Substitutions in a nanobody modelled against cyanophage Pam3 gp18

The target was the cyanophage baseplate Pam3 plug gp18 domain-containing protein.

Target sequence: MDYEIPLNFGNQKFNIKLGTTQYKLQLIYRAEQWYLDIFDNAENPLIAGLPMLVGDNLLVQHQHIIKGALYVLNTNEDESQTFSDLSTRIKLFWSDT

Starting nanobody, numbered sequentially along the chain: QLQLVESGGGLVQAGGSMRLSCAASGSIAGYYMGWHRQAPGKQRELVALIIFGFTNYDDSVKGRFTISRDNTKNTVYLQMNSLKVEDTAVYYCARRAEPGTAENYWGQGTQVTVSS

Folding the sequences together gives this model.
């Protein structure tokens, strides 16, 4: 099952089902970069501080915690990130196939 | 190693449409693929990006351009509609070399010229 994770403008925290499991996702801009934190449905931290980078599955080193893939598509040529890029130039996608 | 060959460029009037193709000498399945462009005297800019069926676009082309791919033909396409003079550029196809790196394989480019 593959789909876009809808993002809004600005720092955010929201519930989403990835595959068959409910999570909470948090997007925080700091130090000129977007970061993703993942919590279980009870708000226990699972994975923190994933940099929102193009070119790799964000979960490659975390398969023992969450099986699946998160891919970033950043349309800035230099892959730079600004606060306003989230949801527009920077999008996030889930894949578990 | 990997070769990318763009085709389909040429001269087109403003408001027109054009489809670019990028044929790869090897597999594109599972790789980030992109279209970039460079106008005279300007820096290269990313136009569209695709991984699997996921796409994103530069704001200047969103709604007008569509990136797609055919893994069985190892080919990536760029459908360009409602072309503007400012879309005039050399268009380059790129494939990410490996997961987790910023390195790309690049094609030689194809010229797109939009006349008023």

All structures and binding effects described here were computed, and none was measured by experiment.

The first mutant carried R96Q in CDR3. Binder R96 formed a salt bridge with target E79 and a hydrogen bond to the backbone of target V54. R96Q was annotated as probably a much worse binder than the starting design, which remained the running best. The mutant could not be placed reliably on the target. Glutamine is shorter than arginine and uncharged, so the loss of charge pairing with E79 was a likely cause.

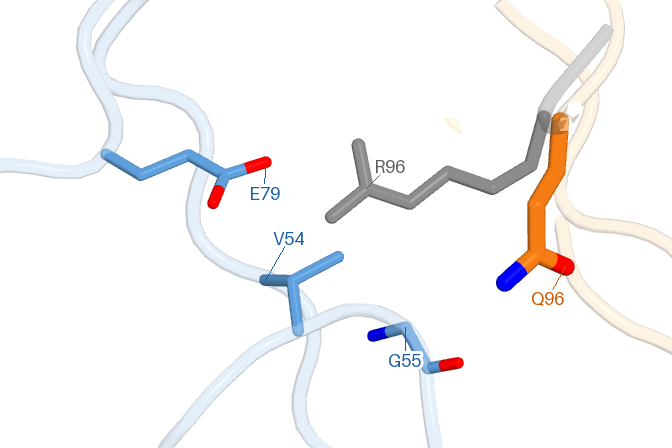
R96Q laid onto the starting design's pose, with the old side chain in gray, the new one in orange and target V54, G55 and E79 in blue. In every panel, a dashed line is a polar contact in that particular model; a bond that most other predictions lack is treated as absent in the text.

F54L altered a CDR2 phenylalanine that lay against target strand residues D2, Y3, L73, F93, W94 and S95. In the predictions, this mutant seemed to bind far less strongly than the running best. Leucine touched target D2, Y71, L73 and F93 but no longer reached Y3, W94 or S95, and binder I51 and G100 also lost contacts. The branched side chain probably covered this surface less well than the flat ring, with no polar bond to compensate.

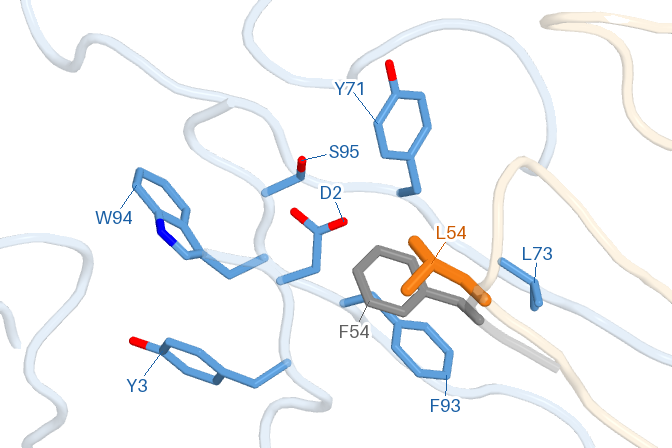
F54L with target D2, Y3, Y71, L73, F93, W94 and S95.

F54A replaced the same ring, which spanned the target strands around Y3 and F93, with a methyl group. For F54A, the predicted binding verdict was strongly unfavorable. No dependable binding arrangement emerged, presumably because alanine gave up most of the packing and offered nothing in exchange.

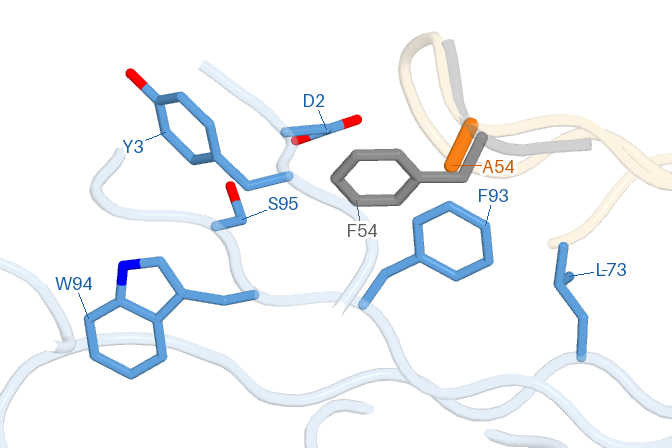
F54A with target D2, Y3, L73, F93, W94 and S95.

A102R changed a CDR3 alanine that had no persistent contact with the target. There was reason to expect that it made binding much stronger, and the mutant became the running best. R102 formed a salt bridge with target E79, while binder I51 lost its contact with target L73. The long, positively charged side chain probably helped by reaching the acidic target loop containing E77, D78 and E79.

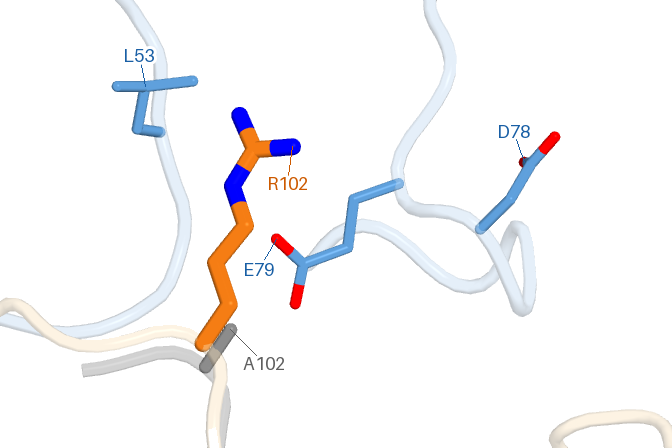
A102R with target L53, D78 and E79.

F54K, made on the A102R background, put a lysine in place of the ring that rested on target Y3, L73, F93 and their neighbors. If tested, it would be expected to come out far behind the running best. The modelling did not settle on a complex. A flexible, charged side chain may have been a poor match for this largely hydrophobic patch, despite the nearby target D2.

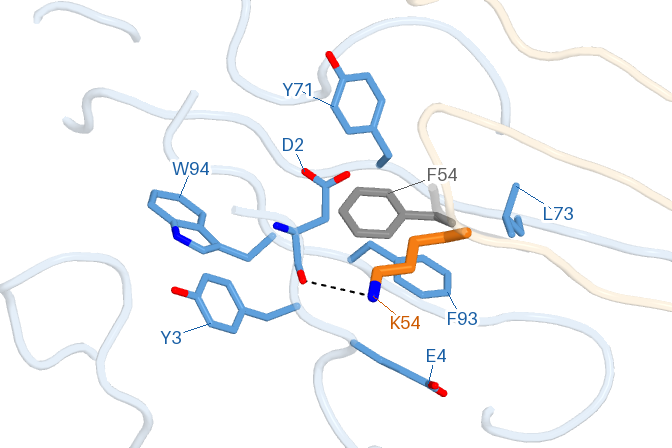
F54K with target D2, Y3, E4, Y71, L73, F93 and W94.

P99G replaced a CDR3 proline that only grazed target G55 and D56. It was annotated as probably a much worse binder. Glycine kept a marginal contact with D56. Binder Y32, L46 and I51 gained contacts, whereas binder F54 lost target L73 and binder G100 lost its backbone hydrogen bond to target G55. These mixed changes did not explain so large an effect, but proline restricts the backbone and may have held CDR3 in a useful shape.

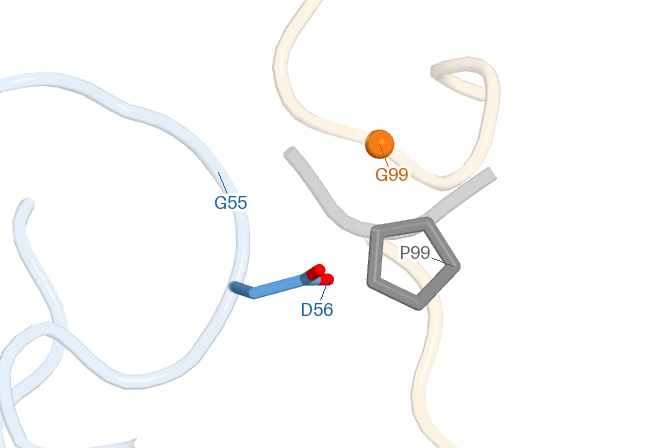
P99G with target G55 and D56.

I51F enlarged a CDR2 residue that leaned on target Y71. The modelled mutant appeared to bind far less strongly than the running best. F51 still touched Y71, but binder Y32 and F52 no longer did, and the hydrogen bond from binder G100 disappeared. New bonds from binder Y32 and R102 to the target backbone evidently did not compensate. The added ring probably crowded its neighbors away from Y71.

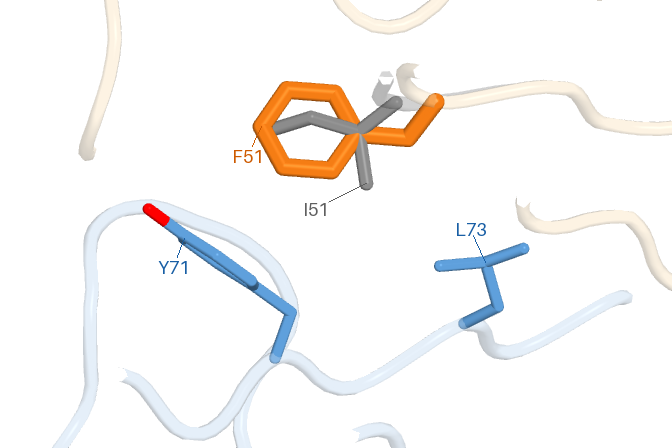
I51F with target Y71 and L73.

L49F introduced a ring at a CDR2 position where leucine contacted target L73. The computed verdict on binding was strongly unfavorable. The mutant had no well-defined position on the target, so its contacts could not be assessed. The space beside L73 may have been too tight for phenylalanine.

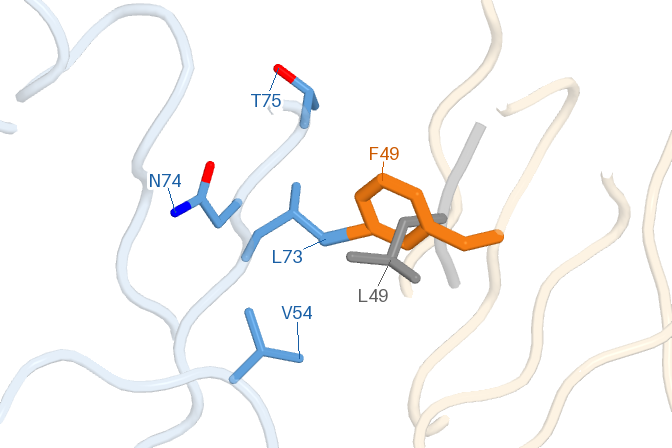
L49F with target V54, L73, N74 and T75.

F52R exchanged a CDR2 phenylalanine, whose only partner was target Y71, for arginine. The calculations gave reason to expect stronger binding, and A102R/F52R became the running best. R52 retained the Y71 contact and added a salt bridge with target D2 and hydrogen bonds to target S95 and T97, including the T97 backbone. Binder I51 regained target L73, and binder F54 reached Y71. Arginine probably suited the site because its aliphatic stem could lie against the tyrosine while its charged tip engaged the polar groups beyond.

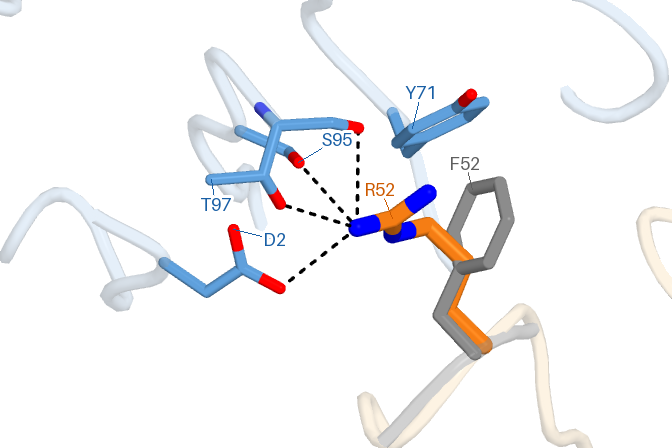
F52R with target D2, Y71, S95 and T97.

G100H added a side chain to a CDR3 glycine whose backbone was hydrogen-bonded to that of target G55. In a test, it would be predicted to finish level with the running best, and it was not carried forward. H100 made no lasting contact, while binder R102 gained packing against target E79. Either the backbone bond contributed little or this packing offset its loss.

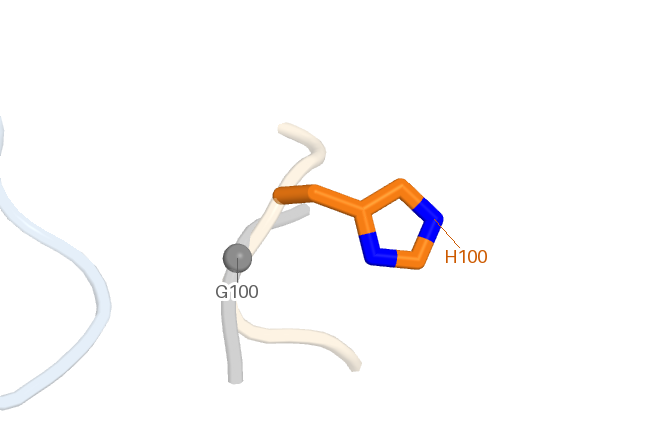
G100H, with no target residue close enough to be drawn.

N56Y replaced a CDR2 asparagine that was hydrogen-bonded to the backbone of target L73, T88 and R89 and nestled against target L73, T75 and K91. The annotation was that of a probably much worse binder. No trustworthy model of the complex was obtained. The small amide could bridge neighboring stretches of target backbone, and a bulky tyrosine probably could neither fit there nor reproduce those bonds.

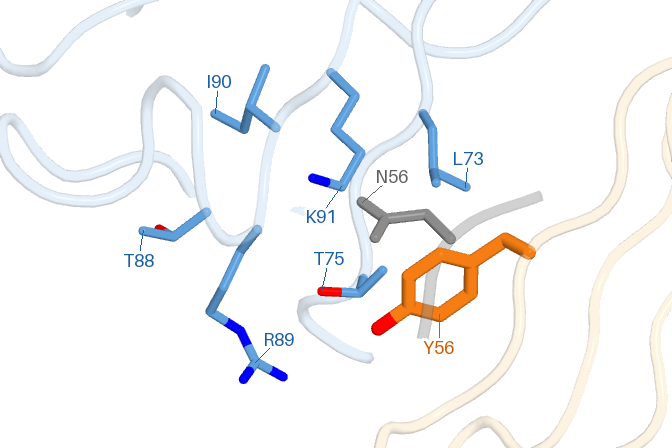
N56Y with target L73, T75, T88, R89, I90 and K91.

F54N placed an amide where the ring now contacted target D2, Y3, Y71, L73, F93 and S95. This mutant seemed, by computation, to bind about as strongly as the running best, which kept F54. N54 touched target F93 and formed a hydrogen bond to target D2. Binder R52 gained packing against D2 and S95 but lost its bond to the target T97 backbone. The new hydrogen bond, unavailable to leucine or alanine, may have combined with support from R52 to make up for the ring. Those earlier mutants lacked R52, so side chain and background could not be separated.

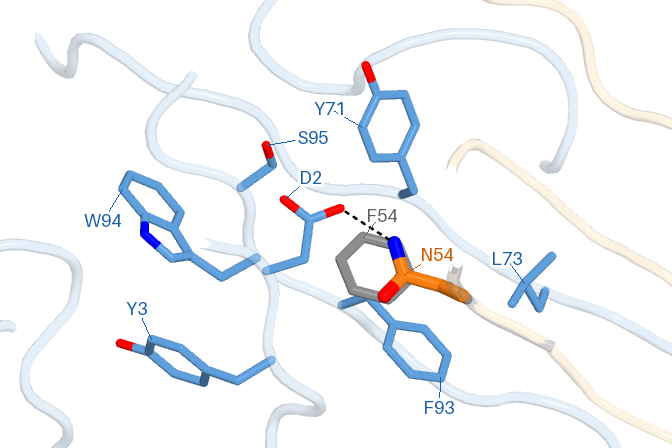
F54N with target D2, Y3, Y71, L73, F93, W94 and S95.

L49A shortened the CDR2 leucine, which at this stage touched target V54 and L73. Here the predicted binding verdict was neutral, and L49 was retained. Alanine only brushed L73. Binder I51 gained contact with target G55, while binder Y32 lost its contacts with target Y71 and V72, and binder N56 lost its bond to the L73 backbone. Together with L49F, this suggested that the position tolerated lost volume better than added bulk.

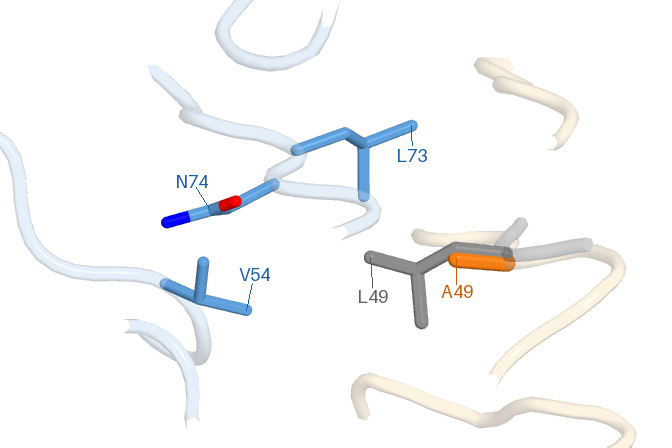
L49A with target V54, L73 and N74.

R96Y put an aromatic residue in place of the CDR3 arginine paired with target E79. There were grounds to expect much weaker binding. As with R96Q, the nanobody found no convincing placement. Both uncharged replacements fared poorly, which pointed to a need for the salt bridge at position 96 even when binder R102 also engaged E79.

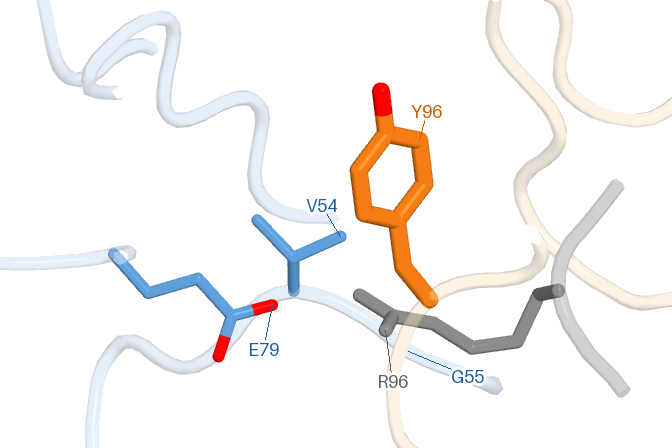
R96Y with target V54, G55 and E79.

F54K was made again, now on A102R/F52R, where the ring lay across target D2, Y3, Y71, L73, F93 and S95. If tested, it would be expected to fall far behind the running best. Its binding orientation was again unresolved. Since uncharged asparagine was tolerated on this background, the cost of burying lysine's long, charged side chain was a plausible reason on both occasions.

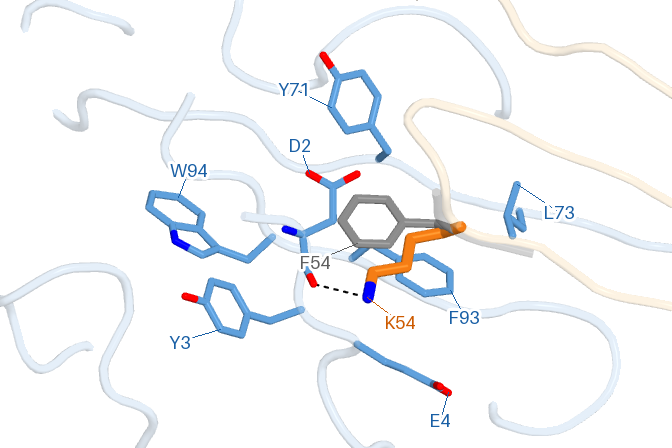
F54K with target D2, Y3, E4, Y71, L73, F93 and W94.

Y32L changed a CDR1 tyrosine that contacted target V54, G55, Y71 and L73 and was hydrogen-bonded to the backbone of target V72. It was annotated as probably a better binder, and A102R/F52R/Y32L became the running best. L32 touched only G55, which binder I51 now also reached. Binder N56 lost its bond to target T88, and binder G100 lost its bond to G55. The contacts, mostly losses, did not account for the improvement, although a smaller side chain may have let its neighbors settle with less strain.

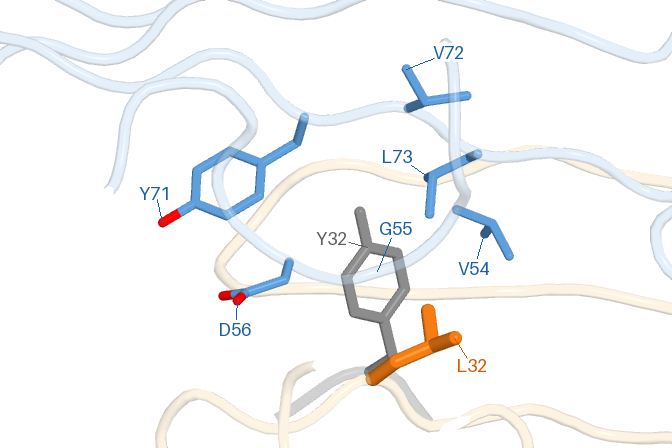
Y32L with target V54, G55, D56, Y71, V72 and L73.

I51W substituted tryptophan for the CDR2 isoleucine, which now sat against target G55, Y71 and L73. The predictions suggested that it bound far less strongly than the running best. W51 kept only Y71, and binder L32, R52 and F54 lost contacts with target G55, the T97 backbone and S95, respectively. Gains at binder L49, N56 and P99 apparently did not offset this. As with I51F, a large ring probably displaced the surrounding side chains.

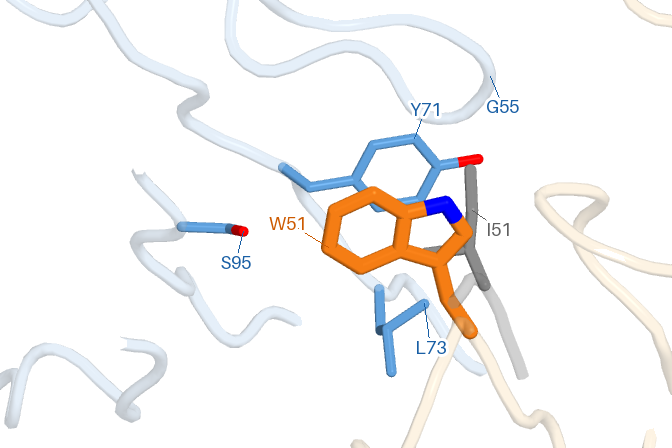
I51W with target G55, Y71, L73 and S95.

D58I replaced a CDR2 aspartate that formed a salt bridge with target R89. The computed binding verdict for D58I was neutral, and the running best was unchanged. Isoleucine lost the salt bridge and made only glancing contact with target T75. The charge pair probably added little, as is common for salt bridges exposed to water.

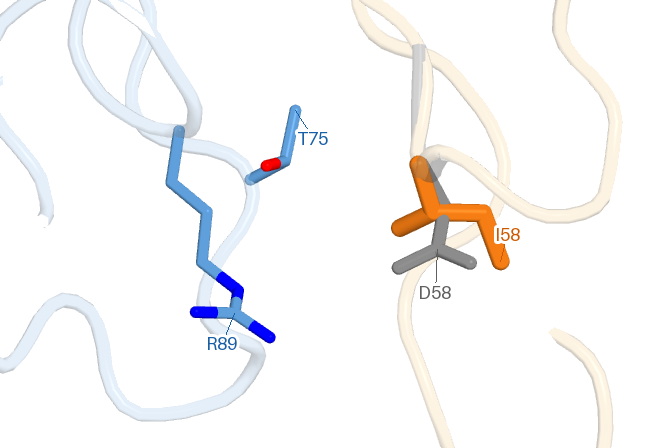
D58I with target T75 and R89.

The best design overall was Y32L/F52R/A102R. It was predicted to bind far better than the starting nanobody, and its interface was modelled with confidence.

Final sequence: QLQLVESGGGLVQAGGSMRLSCAASGSIAGYLMGWHRQAPGKQRELVALIIRGFTNYDDSVKGRFTISRDNTKNTVYLQMNSLKVEDTAVYYCARRAEPGTRENYWGQGTQVTVSS

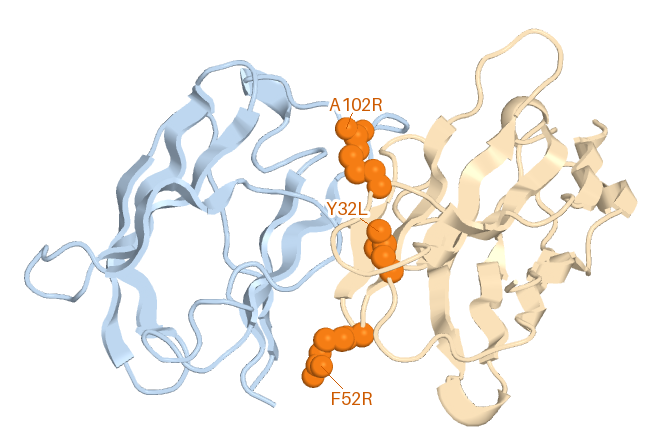
The final complex, with the target in pale blue, the binder in pale orange and the side chains introduced by Y32L/F52R/A102R as orange spheres.

The predictions favored positive charge facing the target's acidic loop, with arginines at binder positions 96 and 102 both pairing with target E79. Binder framework residues H36, R44 and L46 engaged the same loop at T75 and E77, but they were never varied, so their importance remained uncertain. Arginine was also preferred to phenylalanine at binder position 52, where it combined packing against target Y71 with hydrogen bonds to target S95 and T97.

Across the target strands around Y71, L73 and F93, the predictions favored a closely fitting CDR2, with isoleucine at 51, leucine or alanine at 49, and asparagine at 56 to bond with the target backbone. Binder position 54 suited phenylalanine, and asparagine did about as well in the presence of R52. Leucine was preferred to tyrosine at binder position 32 despite touching less of the target, while G100H and D58I made little difference. The substitutions to avoid were aromatic residues at binder positions 49, 51 and 56, leucine, alanine or lysine at 54, uncharged residues at 96, and glycine in place of P99.